The target is a DUF1284 domain-containing protein from Clostridium sp.

Target sequence: IHMIKLRPHHIMCLKFFKGVGYSDEFTKNMAQIHSTLVNGDEVISLVNGDDNICSKCPSLKNGICDSEENVSLLDRGALEALSIKTGHEYRYNDLASHRDKVLDKALHGKICSTCQWYKEGVCRL

Starting nanobody, numbered sequentially along the chain: QVQLVQSGGGLVQAGGSLRLSCAASVRIDDILLMGWYRQAPGKQRELVADIFKSGIIDYADSGKGRFTISRDNAKNTVYLQMNRLKPEDTAVYYCHALVELEGLESAWGQGTQVTVSS

Backbone model:
Amino acid sequence: IHMIKLRPHHIMCLKFFKGVGYSDEFTKNMAQIHSTLVNGDEVISLVNGDDNICSKCPSLKNGICDSEENVSLLDRGALEALSIKTGHEYRYNDLASHRDKVLDKALHGKICSTCQWYKEGVCRL
Amino acid sequence: QVQLVQSGGGLVQAGGSLRLSCAASVRIDDILLMGWYRQAPGKQRELVADIFKSGIIDYADSGKGRFTISRDNAKNTVYLQMNRLKPEDTAVYYCHALVELEGLESAWGQGTQVTVSS
Repeated sequence: IHMIKLRPHHIMCLKFFKGVGYSDEFTKNMAQIHSTLVNGDEVISLVNGDDNICSKCPSLKNGICDSEENVSLLDRGALEALSIKTGHEYRYNDLASHRDKVLDKALHGKICSTCQWYKEGVCRL
Repeated sequence: QVQLVQSGGGLVQAGGSLRLSCAASVRIDDILLMGWYRQAPGKQRELVADIFKSGIIDYADSGKGRFTISRDNAKNTVYLQMNRLKPEDTAVYYCHALVELEGLESAWGQGTQVTVSS
């Protein structure tokens, strides 16, 4: 894979990743991507729709997530909150630094309030 | 269906210690996270500490430095060691588990009263 693809709300999920996920296969994939991004100086492609994290998600069927309406809403929230655009490339460390600078509890809830992981308390500041 | 059975708790003087236990009906390896919440009279239930399947631990500020969460995978049990207890720690403590079944689902223990007298 030449460049990691990320959908916008996954920028948020990578901050809060606790080594758990929907399945062992999903978790292994996300852990590898997380490690690559955190330990490196990677440029990512910000995409609309499924990305490299989605590729091992049990909810992804024929390129479409079972909860795509909800996930698209999360993506829109992340795009607005972080002032970023799909179809563009970003240095991940710059995105992560910007995210961490602007993020507070109110903004976190505004982006992630409909996500089951957020509701269940996995993702918290 | 995960069942959580709590033990421990009771009355203790300020400065004292208590250890809470929570045994799960399934292997802890099949649970994404376990932890403790507490609820004082007239207040909302609040996080105390979580331990994730990965081993990551998250502590709420109120007990940080005084409370320690741990687990024993062989016994499918999570523990909360509470030291230097204060009257404001008085609450009902609830064990919590998050599992992935047909979606994310929370299970809760029955609750254990902790009372810290001055």

All structures and binding outcomes here are computed predictions, with no experimental measurements behind them.

In the first trial, carrying L32W+S54Y, the modelled complex appears far less stable than that of the starting binder, which remains the incumbent. In the incumbent, CDR1 Leu32 rests against target Trp117, while CDR2 Ser54 hydrogen-bonds to the backbone of target Lys18 and lies against Gly19. The variant has no reliable placement, so crowding by either aromatic ring is only a possible explanation.

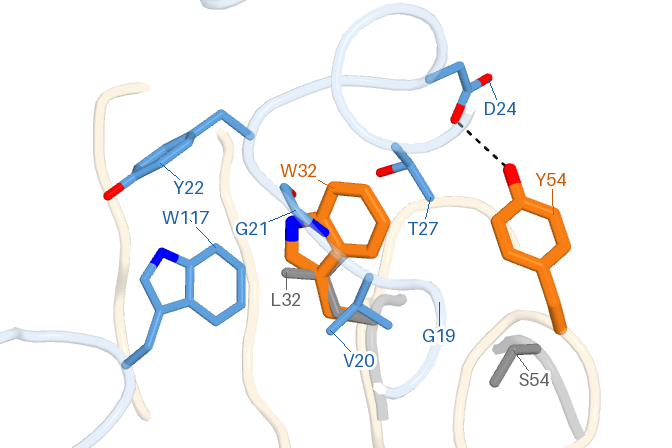
L32W+S54Y near target Gly19, Val20 and Trp117, with old side chains gray, new ones orange and target residues blue. Dashes in these pictures mark polar contacts in a single prediction; only those that persist from model to model count as bonds in the text.

For K53N+D58W, predicted target affinity is far lower than the incumbent's. In CDR2, Lys53 normally forms a salt bridge with target Asp24, and Asp58 with target Arg124. Both replacements are neutral, which may explain why no dependable binding geometry emerges.

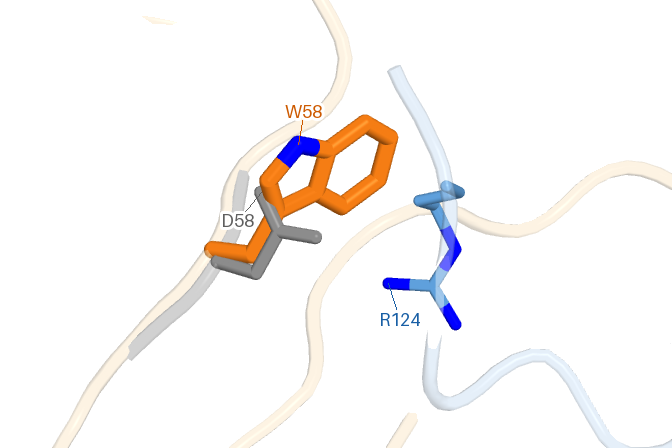
D58W beside target Arg124, with the variant laid onto the earlier design's pose.

In the D50Q+F52Y variant, predicted recognition of the target is much poorer. CDR2 Asp50 also pairs with target Arg124, and Phe52 lies against target Lys18, Val20 and Val122. The mutations remove a charge and add a hydroxyl to a largely nonpolar contact, but the resulting arrangement is too uncertain to separate their effects.

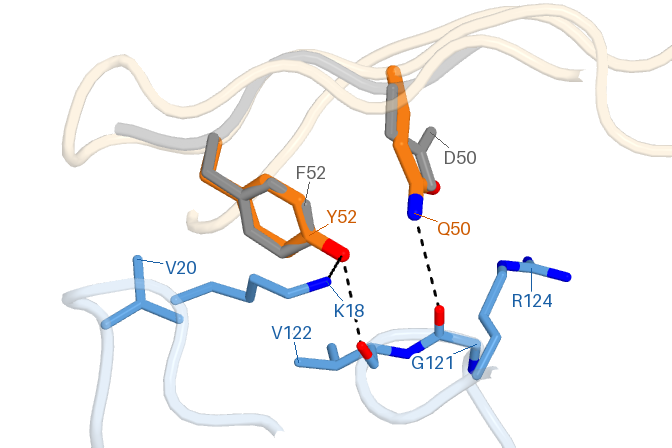
D50Q+F52Y near target Lys18, Val20, Val122 and Arg124.

The K53R+D58S variant is predicted to bind the target far worse, and cannot be positioned reliably. Arginine retains the positive charge that binder Lys53 offers target Asp24, although in a bulkier form. Serine gives up the charge that binder Asp58 offers target Arg124, a plausible but unproven cause.

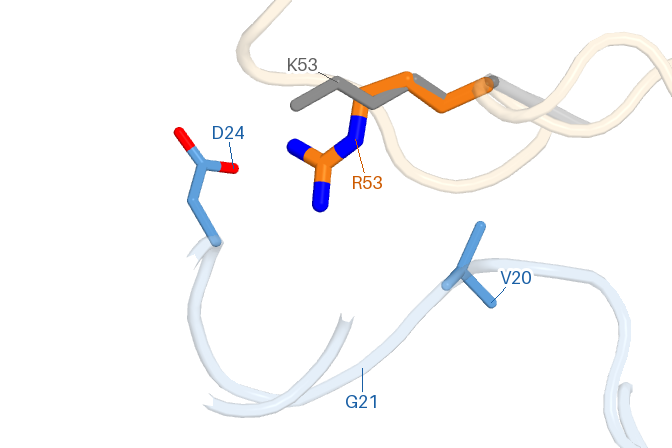
K53R near target Val20, Gly21 and Asp24.

Where E100V+S106R is made in CDR3, predicted affinity climbs sharply, and the variant becomes the incumbent. Binder Ser106 hydrogen-bonds to target Glu120, whereas Arg106 lies along that residue, forms a salt bridge with it and hydrogen-bonds to its backbone. Binder Leu104 now reaches Glu120 too. Val100 only grazes target Gly21 and Tyr22, although the glutamate it replaces rests on Tyr22. Better charge matching probably helps, since the pair removes an acid and adds a base near an acidic target residue, but neither mutation is tested alone.

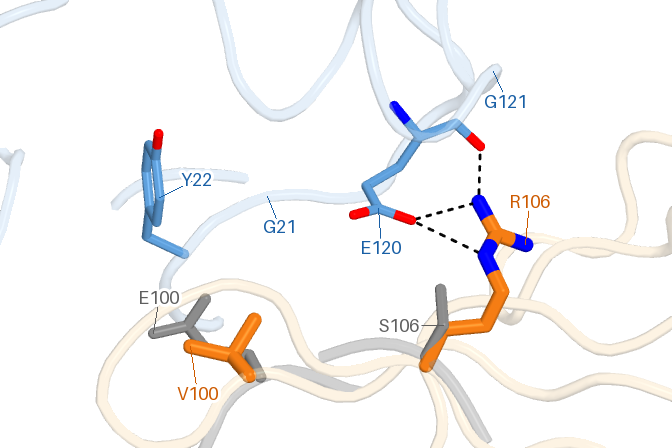
E100V+S106R near target Gly21, Tyr22 and Glu120.

With S54I+D58S swapped in, the nanobody ends up a far weaker predicted binder than the incumbent. Isoleucine lacks the hydroxyl that Ser54 can offer the backbone of target Lys18, and Ser58 cannot replace the salt bridge to target Arg124. No trustworthy placement is found, so both explanations remain tentative.

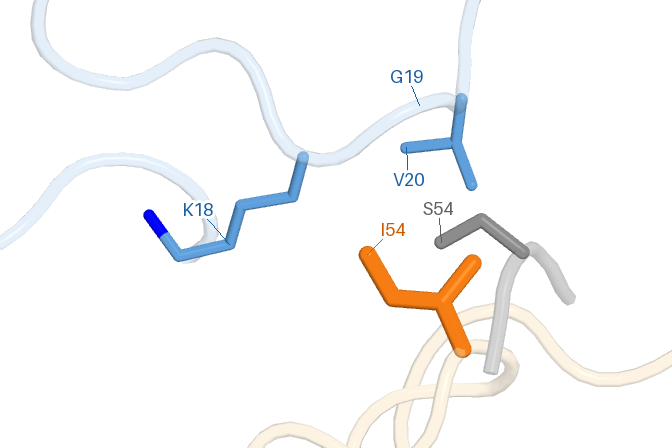
S54I near target Lys18, Gly19 and Val20.

Carrying F52Y+L104V, the modelled complex appears less stable than the incumbent's. Binder Tyr52 keeps the phenylalanine's contacts with target Lys18, Val20 and Val122. In CDR3, Val104 still touches target Gln116 and Trp117 but no longer reaches Glu120 as leucine does. The shorter side chain may therefore cost useful packing, though a penalty from the tyrosine hydroxyl cannot be excluded.

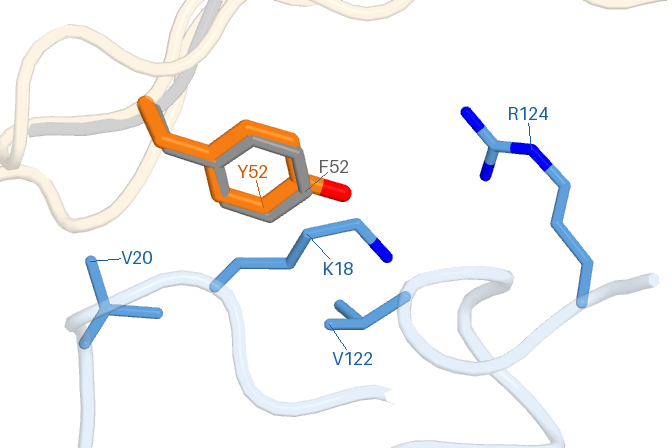
F52Y against target Lys18, Val20, Val122 and Arg124.

For L32M+S54L, predicted target affinity is far lower, and the binding geometry is unresolved. Methionine preserves the hydrophobic character of binder Leu32 beside target Trp117. Leucine is the more drastic change, putting a larger, nonpolar group where Ser54 meets the target backbone at Lys18 and Gly19, and is the likelier culprit on chemical grounds.

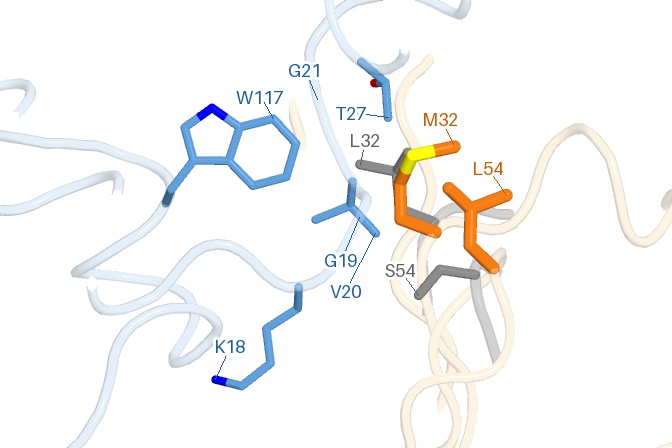
L32M+S54L near target Lys18, Gly19, Val20 and Trp117.

In the L32V+D58E variant, predicted recognition of the target is better, and this design becomes the incumbent. Binder Val32 keeps the contact with target Trp117 and adds one with Val20, while binder Val100 now also meets Trp117. Glu58 retains the salt bridge to target Arg124 and additionally lies against Lys18 and pairs with its charge. The longer acid apparently spans both basic residues, and the compact valine may let the nonpolar surfaces settle together. Their separate contributions are unknown.

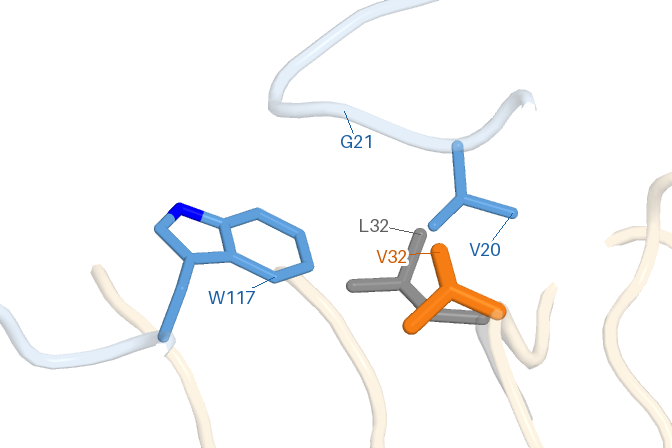
L32V near target Val20, Gly21 and Trp117.

The K53F+S54T variant is predicted to bind the target far worse than the incumbent. Binder Thr54 preserves both the hydrogen bond to the backbone of target Lys18 and the contact with Gly19. Phe53 settles against target Val20, but the lysine's salt bridge to Asp24 is gone. The contacts suggest that nonpolar packing is a poor substitute for this charge pair, although threonine's extra methyl group could also matter.

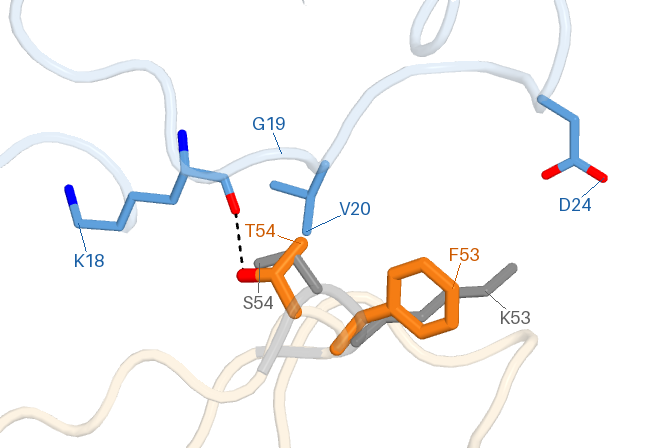
K53F+S54T near target Lys18, Gly19, Val20 and Asp24.

Where V32L+V100E is made, restoring the starting residues at both positions, predicted affinity slips. Binder Leu32 touches target Trp117 but loses Val20. Glu100 merely brushes target Tyr22, whereas the incumbent's Val100 rests on both Tyr22 and Trp117. Because Glu58 and Arg106 remain in the binder, the decline indicates that at least one of the valines contributes, probably by fitting this hydrophobic patch better.

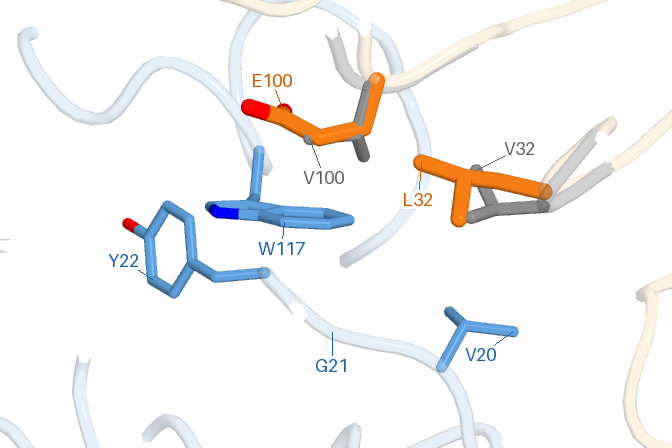
V32L+V100E near target Val20, Tyr22 and Trp117.

With K53R+R106E swapped in, the nanobody ends up a weaker predicted binder and adopts a different pose. Binder Arg53 leaves target Asp24, hydrogen-bonding to the backbone of His2 and pairing with Glu42. Binder Glu106 leaves target Glu120 for a salt bridge with Lys28 and a hydrogen bond to Gln32. Repulsion from Glu120 plausibly disfavors the original arrangement, and the new contacts do not appear to compensate.

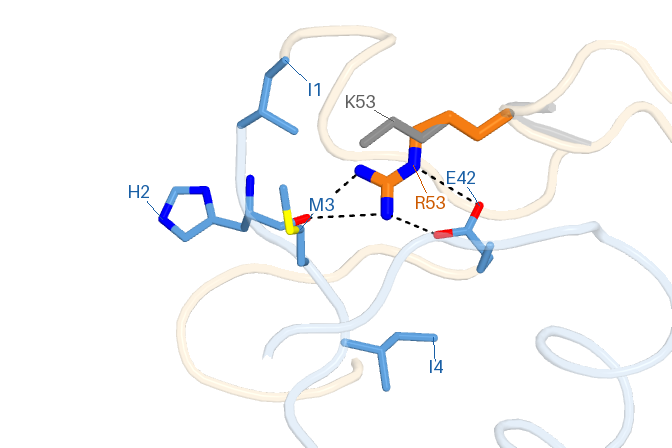
K53R near target His2 and Glu42, with the old binder laid onto the new pose.

Carrying S54I+G103E, the modelled complex appears far less stable than the incumbent's. Binder Ile54 still touches target Gly19 but loses the hydrogen bond to the Lys18 backbone. In CDR3, Glu103 makes only the marginal contact with target Gln116 that glycine makes. The missing hydrogen bond is the visible difference, though replacing glycine could also restrict the loop.

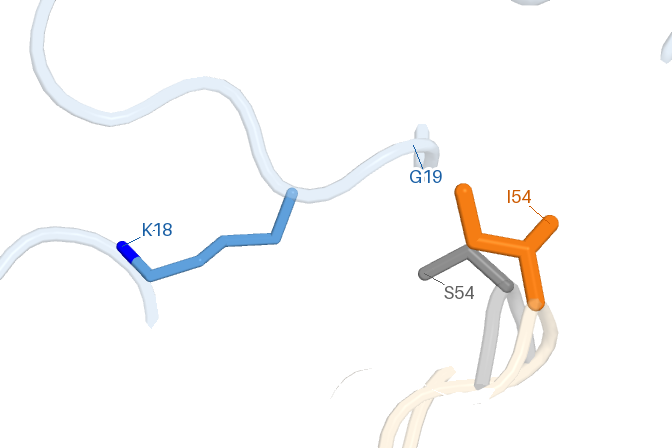
S54I beside target Lys18 and Gly19.

For H96R+E102R, predicted target affinity is higher, and the variant becomes the incumbent. Neither of the original CDR3 residues contacts the target consistently. Arg96 now forms a salt bridge with target Glu120 and hydrogen-bonds to its backbone, while binder Arg106 gives up its own backbone bond but keeps its salt bridge. Arg102 has no persistent partner. Arg96 thus offers the more direct explanation, although the charge reversal at position 102 may help from a distance.

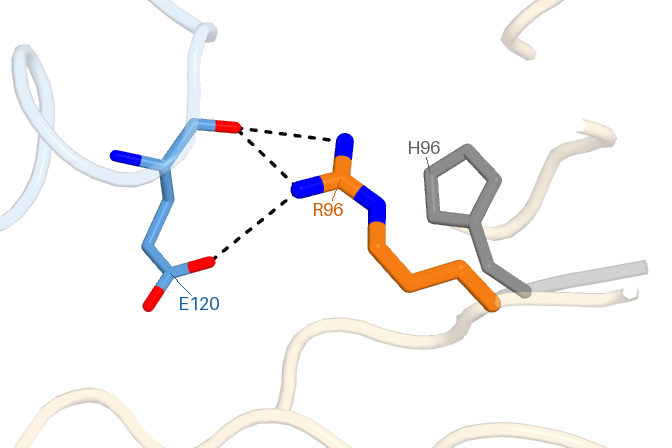
H96R beside target Glu120.

In the D50E+S54D variant, predicted recognition of the target is much poorer. Binder Glu50 maintains the salt bridge to target Arg124, but Asp54 loses serine's hydrogen bond and hardly reaches target Lys18 or Gly19. Nearby, binder Phe52 parts from target Val20 and binder Lys53 from Asp24. A carboxylate is a poor partner for backbone carbonyls and may displace this stretch of CDR2, though the longer Glu50 could also shift it.

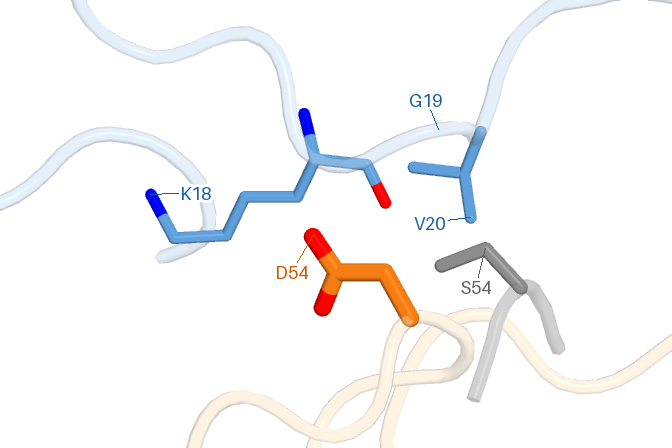
S54D near target Lys18, Gly19 and Val20.

The D50R+F52Y variant is predicted to bind the target worse than the incumbent. Binder Arg50 gains a hydrogen bond to the backbone of target Gly121, but places a positive charge close to Arg124 where aspartate forms a salt bridge. Binder Glu58 also loses its pairing with Arg124, and Tyr52 keeps target Lys18 and Val20 but not Val122. Charge repulsion is a likely contributor, with tyrosine's share unresolved.

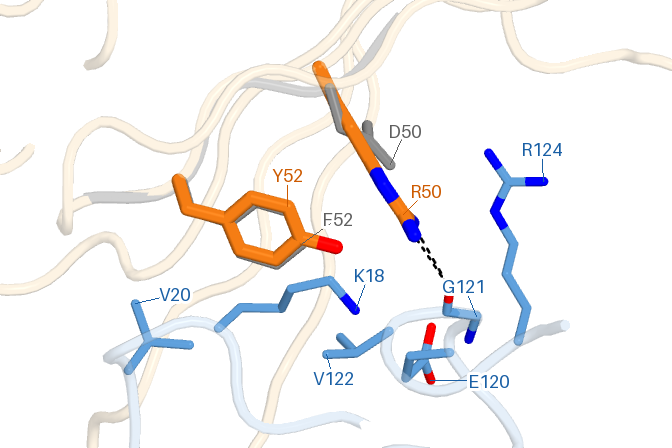
D50R+F52Y near target Lys18, Val20, Gly121, Val122 and Arg124.

The best design overall carries L32V+D58E+H96R+E100V+E102R+S106R. It is predicted to bind far better than the starting nanobody, and its interface is modelled with confidence.

Final sequence: QVQLVQSGGGLVQAGGSLRLSCAASVRIDDIVLMGWYRQAPGKQRELVADIFKSGIIEYADSGKGRFTISRDNAKNTVYLQMNRLKPEDTAVYYCRALVVLRGLERAWGQGTQVTVSS

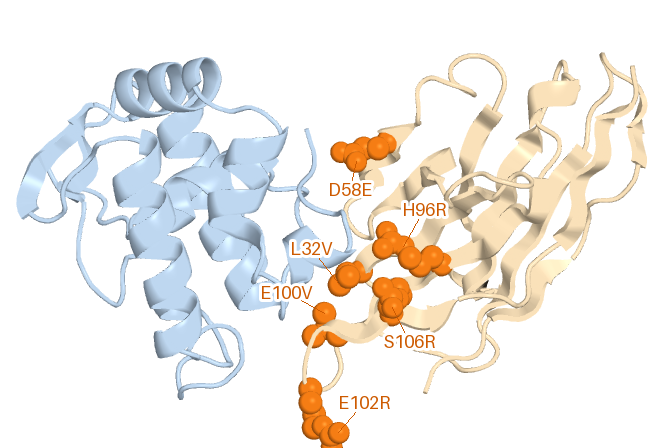
The whole final complex, with the target pale blue, the binder pale orange and side chains that differ from the start shown as orange spheres.

For this target, the predictions favor a binder that matches separate patches of charge. Binder Asp50 and Glu58 meet target Arg124, with glutamate long enough to reach Lys18 as well. Binder Lys53 pairs with target Asp24, and binder Arg96 and Arg106 converge on target Glu120.

Around these pairs, the predictions favor closely fitting nonpolar side chains: binder Val32 against target Val20 and Trp117, Val100 against Tyr22, Phe52 across Lys18, Val20 and Val122, and Leu104 along Gln116, Trp117 and Glu120. Binder Leu47, Ile56 and Leu98 touch target Arg124, Lys18 and Glu120, respectively, but are untested. At binder position 54, the small, hydrogen-bonding serine suits the target backbone at Lys18 and Gly19, and every variant replacing it fares far worse in prediction.

The changes to avoid appear to be removing or reversing the paired charges, replacing binder Ser54, adding a hydroxyl to Phe52, shortening Leu104 and returning an acid to position 100. Because every trial combines mutations, these preferences for individual positions remain inferences.